The target was hemerythrin from Clostridiaceae.

Target sequence: MFRWDEVFSCKIARFDEQHRQLFLLANTLLDIIKSDQNADHYDEIVAALNALKDYTVHHFHAEESLMEQYGYPKLMSHRMQHKRFLAKVQEMLDQDVDQNQAEVSMELLTFLADWIQKHIMEVDSQYGAYLNDKGIY

Starting nanobody, numbered sequentially along the chain: QVQLQESGGGLVQPGGSLRLSCAASGSISSYYGVGWYRQAPGKQREPVAISLSNGLITYAEPVKGRFTISRDNAQNKVYLQMNSLKPEDTAVYYCWLMSRNLLGDSWGQGTQVTVSS

Backbone model:
Amino acid sequence: MFRWDEVFSCKIARFDEQHRQLFLLANTLLDIIKSDQNADHYDEIVAALNALKDYTVHHFHAEESLMEQYGYPKLMSHRMQHKRFLAKVQEMLDQDVDQNQAEVSMELLTFLADWIQKHIMEVDSQYGAYLNDKGIY
Amino acid sequence: QVQLQESGGGLVQPGGSLRLSCAASGSISSYYGVGWYRQAPGKQREPVAISLSNGLITYAEPVKGRFTISRDNAQNKVYLQMNSLKPEDTAVYYCWLMSRNLLGDSWGQGTQVTVSS
């Protein structure tokens, strides 16, 4: 269970809302993986994984666009982290999900959860402070 | 940009029910998702229920089993049925459309729900 806490706030309201939605999508995937293990959840797992991936892509573009607009000095470093994350997600999605759906889905979810929490707390908080100095909240 | 208007909020006793409505000024079926957020006093806005175009429906943990999201694509409306309401459900509830592009999501003005004895 991925629980939102105020410690995850980057102090930019729009992005905090988007981060909350990432947590919600991740929890949805977790619930599907944990549901009745005898049932085939392939369609639900694929839907939840694609939702999480698609939303993550849109979220990253929104972050990078705002950072570029206000001249955030670490934009290139932040872009590289986003690019590496998306490449790893795609690599894991290219594995044979339909043959090992529970295993592959849990591995991907664990990676996403660890990355999302660390990235939000350690990296996104830095651009929040920068944007706050520019009057963006 | 599609405009959203919520209705159906109000004062209700614990254990009661409310049904929220959201009317959209344009097609909701062209968006990746539709949903409801809420903001309690002194807290950040949080997701409550989301219905995605790919058929996925998800609920925040505190409302599972009590709230039901539904939509009417032909009339461009989104609904939230709220049952077994608790004081902690007191918040402004916002209708929301998840954009497929980077121009940002669409938000309604919000409707107040107050659960009080």
């Amino acid at each position: 269970m991925f629980r939102w806490d105020e410690v995850f706030s980057c102090k930019i309201a729009r992005f905090d809302e988007q981060h909350r939605q990432l947590f919600l999508l991740a929890n949805t995937l977790l619930d599907i993986i944990k549901s009745d293990q005898n049932a085939d959840h392939y369609d639900e797992i694929v839907a939840a994984l694609n939702a999480l991936k698609d939303y993550t892509v849109h979220h990253f573009h929104a972050e990078e666009s705002l950072m570029e607009q206000y001249g955030y000095p670490k934009l290139m470093s932040h872009r590289m982290q986003h690019k590496r994350f998306l490449a790893k997600v795609q690599e894991m999605l290219d594995q044979d999900v339909d043959q090992n759906q529970a295993e592959v889905s849990m591995e991907l979810l664990t990676f996403l959860a660890d990355w999302i929490q660390k990235h939000i707390m350690e990296v996104d908080s830095q651009y929040g402070a920068y944007l706050n100095d520019k009057g963006i909240y | 940009q599609v405009q959203l208007q919520e209705s159906g909020g109000g004062l209700v006793q614990p254990g009661g029910s409310l049904r929220l409505s959201c009317a959209a000024s344009g097609s909701i079926s062209s968006y990746y998702g539709v949903g409801w957020y809420r903001q309690a006093p002194g807290k950040q806005r949080e997701p409550v229920a989301i219905s995605l175009s790919n058929g996925l429906i998800t609920y925040a943990e505190p409302v599972k089993g009590r709230f039901t999201i539904s939509r009417d694509n032909a009339q461009n409306k989104v609904y939230l049925q709220m049952n077994s309401l608790k004081p902690e459900d007191t918040a402004v509830y916002y209708c929301w459309l998840m954009s497929r592009n980077l121009l940002g999501d669409s938000w309604g003005q919000g409707t107040q729900v107050t659960v009080s004895s």

The structures and binding outcomes described here were all computed, and none came from a measurement.

The first mutant changed tyrosine 32 to lysine in the binder's CDR1, and predicted affinity rose. Tyrosine had only grazed the target's Asn50, Ala51 and Asp54, whereas lysine formed a salt bridge with Asp54, a likely source of the gain. Elsewhere, binder Asp105 gained a hydrogen bond to target His58, while binder Leu102 lost its contact with that histidine. This mutant became the working design.

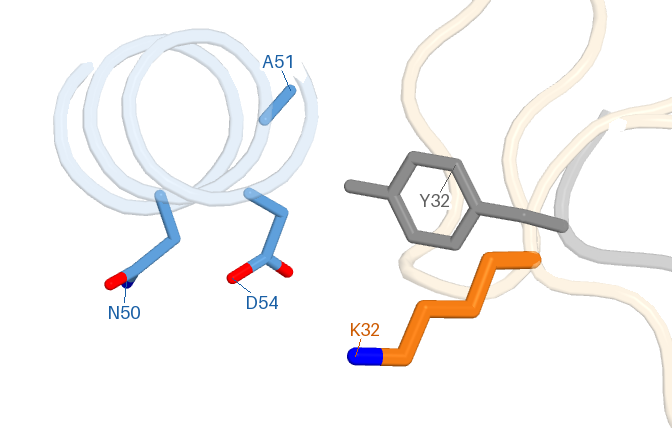
Tyrosine 32 (gray) to lysine (orange), with target Asn50, Ala51 and Asp54 in blue. Here and below, any dashes link polar atoms that lie close in one sampled model; the discussion ignores those that don't recur across predictions.

Changing asparagine 54 to serine in CDR2 was disfavored by the calculation. Asparagine had made a hydrogen bond to the backbone of target Ala47, but serine only brushed Ala47 and Ala51, probably being too short to keep the bond. Asn54 stayed.

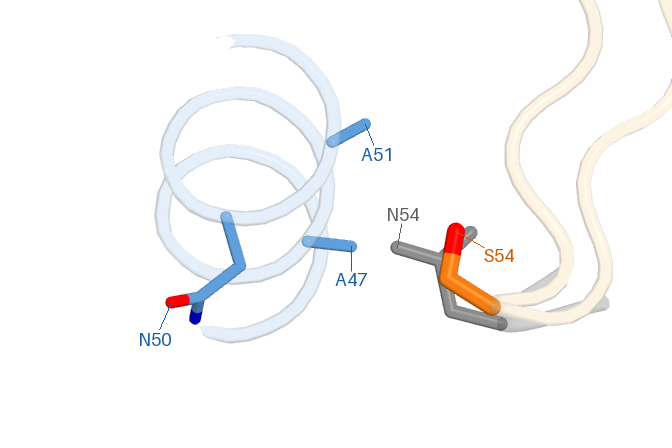
Asparagine 54 to serine, beside target Ala47, Asn50 and Ala51.

With threonine 58 to alanine, also in CDR2, predicted affinity rose. Both side chains rested against target Leu24 and Thr28, but new contacts appeared between binder Ile50 and target Leu24, and between binder Trp96 and target Gln21. The smaller residue may have let the binder settle closer to the helix. Ala58 joined Lys32 in the working design.

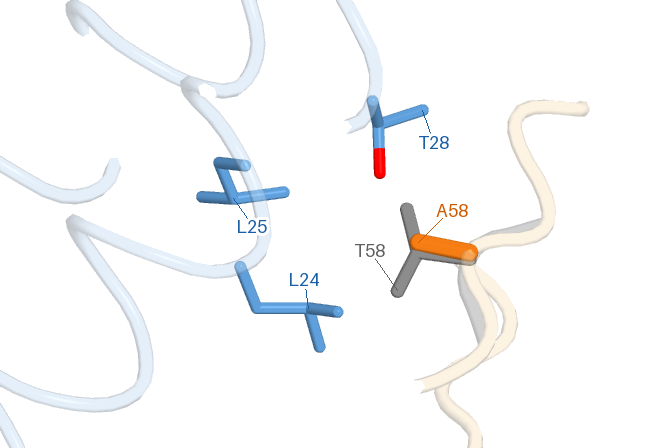
Threonine 58 to alanine, with target Leu24, Leu25 and Thr28.

Mutating leucine 56 to phenylalanine in CDR2 made predicted affinity fall. Leucine had touched target Ala48, and the ring also reached Leu25, Thr28, Ala47 and Ala51, while binder Pro47 met target Gln21. These added contacts did not explain the loss, and showed that touching more of the target need not help. Leu56 was retained.

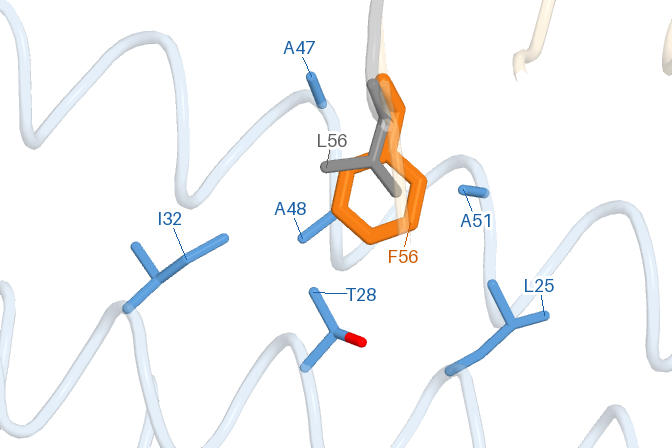
Leucine 56 to phenylalanine, among target Leu25, Thr28, Ala47, Ala48 and Ala51.

In CDR3, methionine 98 to isoleucine was strongly disfavored by the calculation. Methionine had lain against target Tyr55 and His58, and the mutant could not be placed reliably on the target. A long, flexible side chain probably fitted these rings better than one branched near the backbone. Met98 stayed.

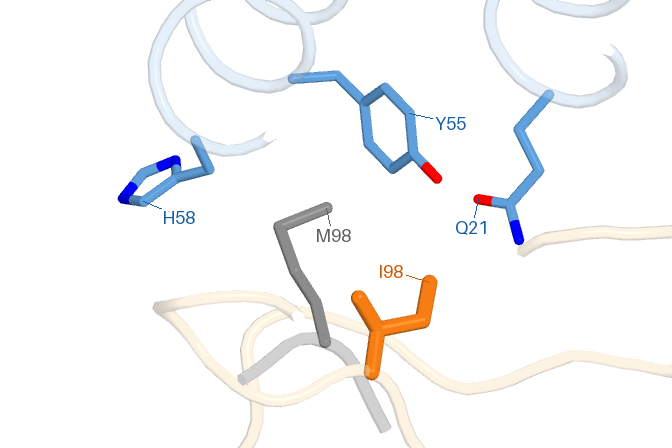
Methionine 98 to isoleucine, with target Gln21, Tyr55 and His58.

The CDR3 mutation leucine 102 to isoleucine left predicted affinity about the same. Contact with target His61 gave way to contact with Ser65, apparently an even trade, and the working design kept leucine.

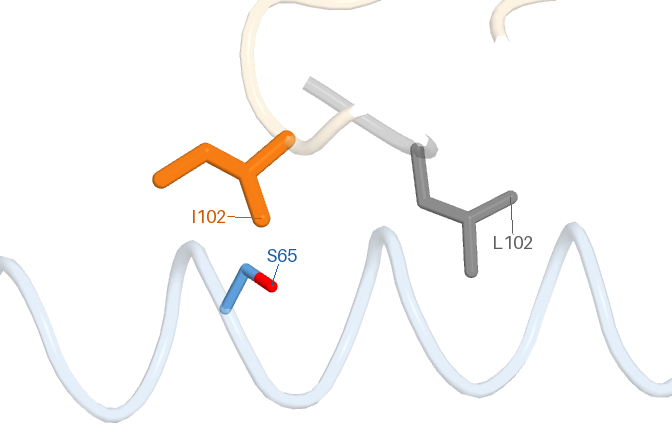
Leucine 102 to isoleucine near target Ser65, with the old binder laid onto the new pose.

Next door, leucine 103 to glycine made little difference to predicted affinity. Leucine had only skimmed target Arg14, and glycine made marginal contact with Arg14 and His58, so the side chain seemed to contribute little. The mutation was not kept.

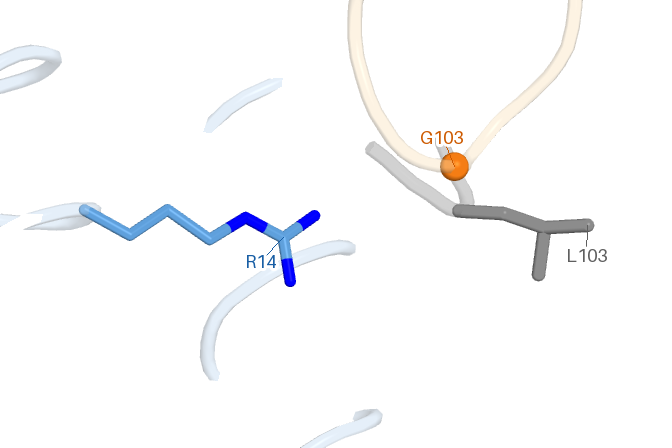
Leucine 103 to glycine, near target Arg14.

When the mutation was asparagine 54 to aspartate, predicted affinity fell sharply. Asparagine had nestled against target Ala47 and bonded to its backbone, whereas the mutant had no dependable binding mode. Aspartate has a similar shape but is charged and lacks the amide's hydrogen bond donor. Together with the serine result, this suggested a need for a donor with enough reach, and Asn54 remained.

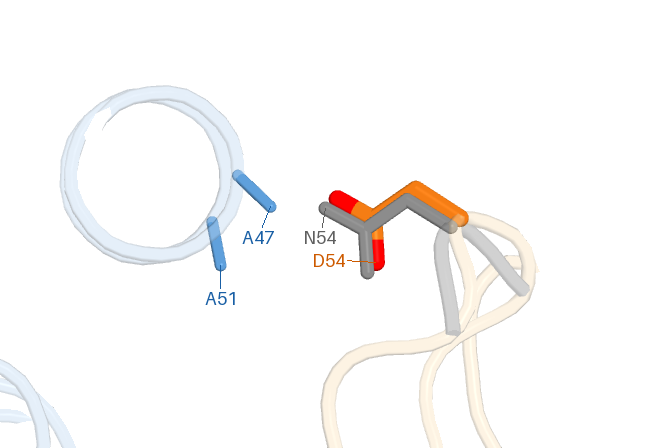
Asparagine 54 to aspartate, beside target Ala47 and Ala51.

Changing lysine 32 to leucine was heavily disfavored by the calculation. Lysine only lightly touched target Asp54 in the working design at this stage, but leucine had no stable target contact at all. The binder's Ile50 and Trp96 also lost their contacts with target Leu24 and Gln21, although its Pro47 gained one with Gln21. Attraction between opposite charges may have mattered even without a close salt bridge. Lys32 was kept.

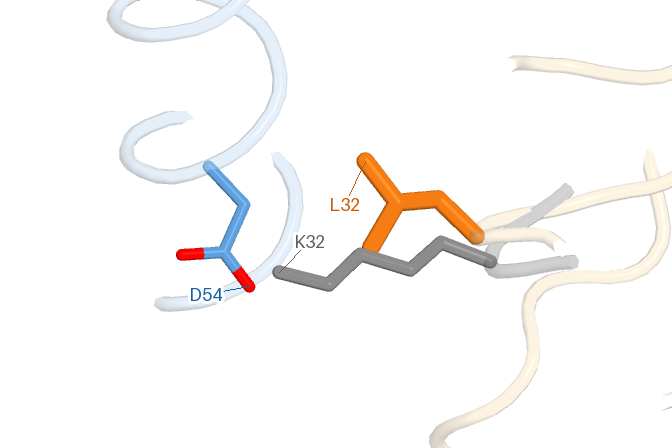
Lysine 32 to leucine, with target Asp54.

The mutant carrying aspartate 105 to tyrosine in CDR3 showed a large fall in predicted affinity and was set aside. Aspartate had hydrogen-bonded to target His58, and with tyrosine no convincing complex emerged. Either the lost carboxylate or the added bulk could have been responsible.

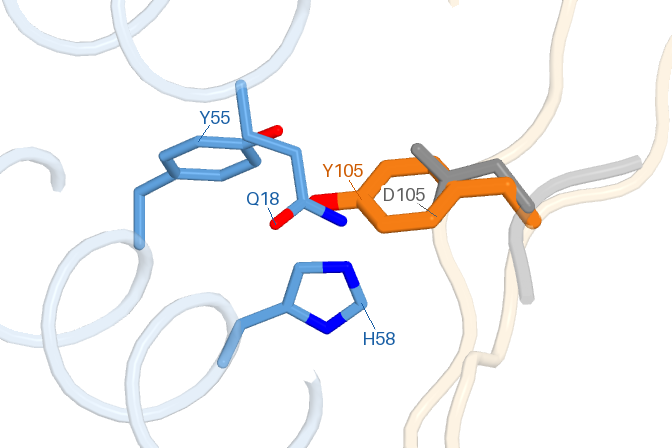
Aspartate 105 to tyrosine, laid onto the earlier design's pose, with target Gln18, Tyr55 and His58.

With alanine 58 to valine, predicted affinity fell steeply. Alanine had sat against target Leu24 and Thr28, while the mutant's placement was uncertain. Valine and threonine both branch near the backbone and both fared worse than alanine, suggesting that space here was tight. Ala58 stayed.

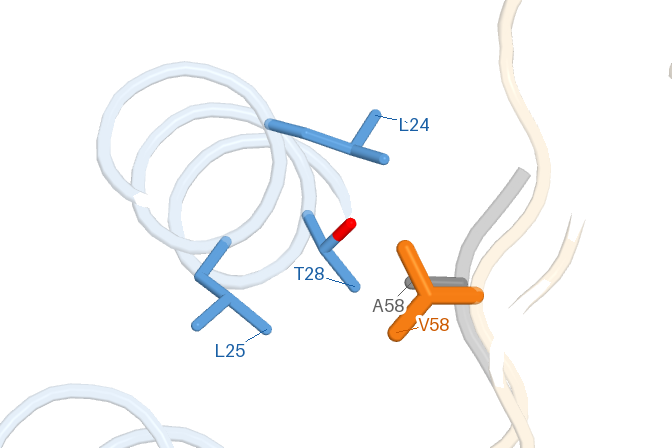
Alanine 58 to valine, with target Leu24, Leu25 and Thr28.

Mutating aspartate 105 to serine was strongly disfavored by the calculation. The complex containing the bond to target His58 was no longer reliably predicted. Because serine is small, bulk alone could not account for the losses at this position, which pointed to the carboxylate. Asp105 was retained.

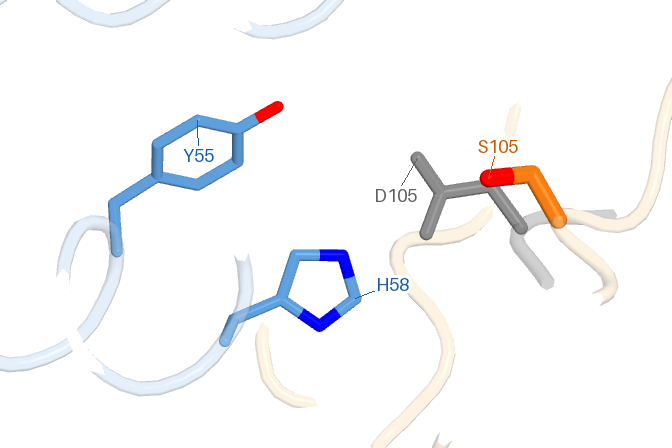
Aspartate 105 to serine, beside target Tyr55 and His58.

In CDR2, leucine 52 to glycine caused a large fall in predicted affinity and was dropped. Leucine had leaned on target Ala51, and without it the binder found no well-defined position. Glycine removed a hydrophobic side chain and may also have loosened the loop.

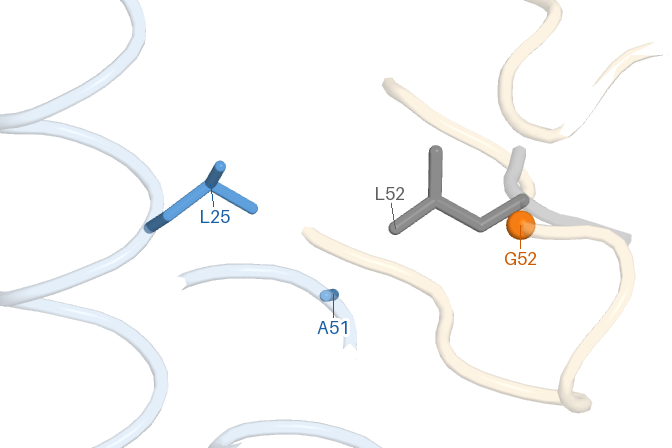
Leucine 52 to glycine, with target Leu25 and Ala51.

At the same position, leucine 52 to tryptophan was favored by the calculation. The indole kept the contact with target Ala51 and extended to Leu25 and Tyr55, plausibly covering a hydrophobic patch that leucine only partly filled and glycine left bare. The binder's Lys32, Tyr37 and Pro47 gained close contacts with target Asp54, Glu17 and Gln21, respectively, while its Ile50 and Trp96 lost theirs with Leu24 and Gln21. Trp52 entered the working design.

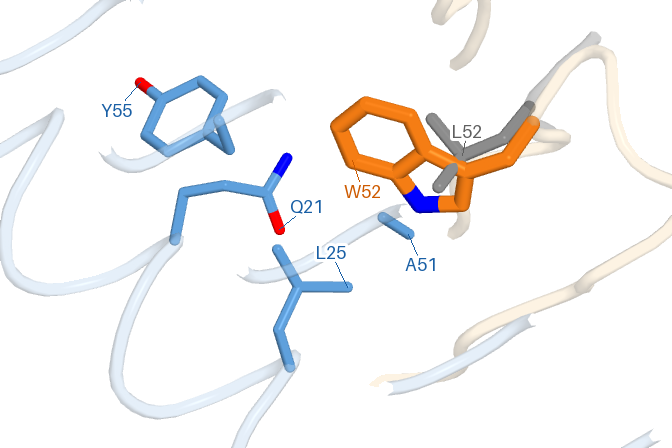
Leucine 52 to tryptophan, among target Gln21, Leu25, Ala51 and Tyr55.

On this background, leucine 56 to glutamine made predicted affinity fall sharply. Leucine by then lay against target Thr28, Ala47 and Ala48, whereas the mutant yielded no trustworthy complex. A polar amide probably suited this largely nonpolar surface poorly, and leucine stayed.

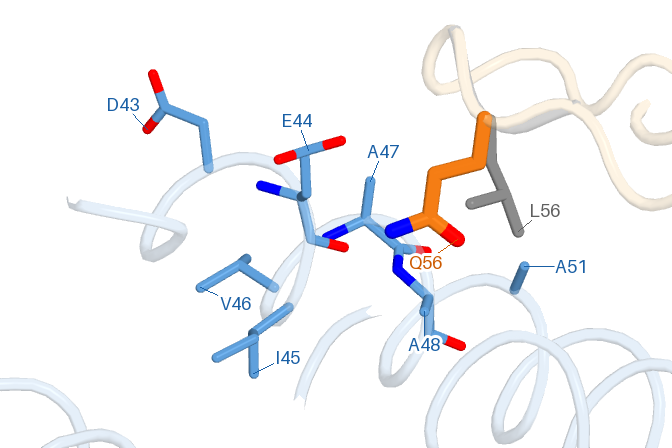
Leucine 56 to glutamine, laid onto the earlier design's pose, with target Asp43 through Ala48 and Ala51.

The mutation aspartate 105 to phenylalanine was heavily disfavored by the calculation. The ring could not reproduce aspartate's hydrogen bond to target His58, and the bound arrangement became uncertain. As with tyrosine and serine, loss of the carboxylate was the simplest explanation. Asp105 remained.

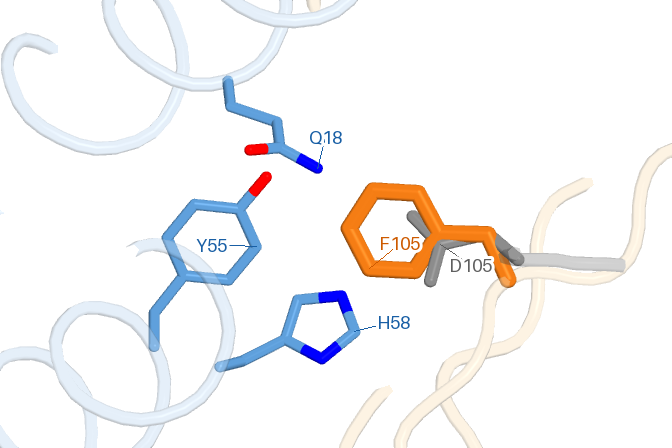
Aspartate 105 to phenylalanine, laid onto the earlier design's pose, with target Gln18, Tyr55 and His58.

Changing leucine 56 to serine brought a steep fall in predicted affinity, and the mutant was discarded. It could not be positioned with confidence, perhaps because serine was too small and polar to cover target Thr28, Ala47 and Ala48 as leucine had.

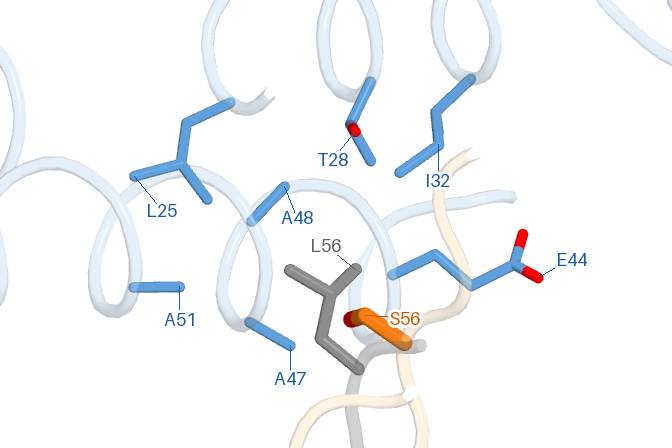
Leucine 56 to serine, among target Leu25, Thr28, Ala47, Ala48 and Ala51.

The best design combined tyrosine 32 to lysine, leucine 52 to tryptophan and threonine 58 to alanine. Its predicted affinity was far above that of the starting nanobody, and its interface was modelled with confidence.

Final sequence: QVQLQESGGGLVQPGGSLRLSCAASGSISSYKGVGWYRQAPGKQREPVAISWSNGLIAYAEPVKGRFTISRDNAQNKVYLQMNSLKPEDTAVYYCWLMSRNLLGDSWGQGTQVTVSS

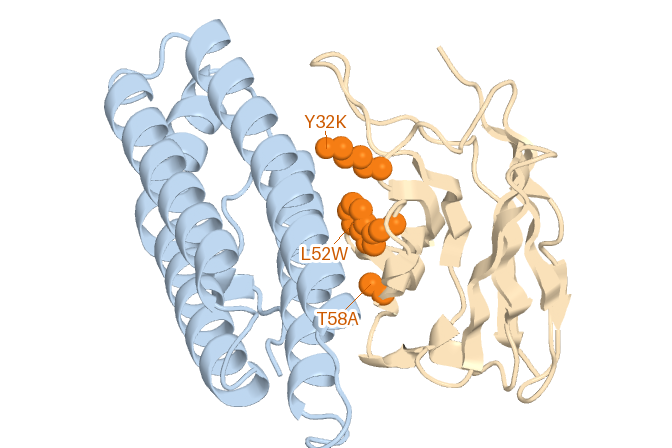
The whole final complex, with the target pale blue, the binder pale orange and the side chains that differ from the start as orange spheres.

Against this helical face, the predictions favored a CDR2 with carefully sized nonpolar side chains: a large aromatic at 52 over target Leu25, Ala51 and Tyr55, leucine at 56 against Thr28, Ala47 and Ala48, and a small alanine at 58 against Leu24 and Thr28. They also favored a positive charge at binder position 32 facing target Asp54, an amide at 54 for the backbone of Ala47, a flexible methionine at 98 beside Tyr55 and His58, and aspartate at 105 for His58.

The binder's framework supplied further contacts that were never varied, including hydrogen bonds from Tyr37 and Gln44, close packing by Pro47, and salt bridges from Arg45 and Lys64 to target Glu17 and Asp31. Binder positions 102 and 103 tolerated the changes tried without benefit. The predictions argued against leucine at 32, glycine at 52, serine or aspartate at 54, phenylalanine or polar residues at 56, branching near the backbone at 58 or 98, and giving up the carboxylate at 105.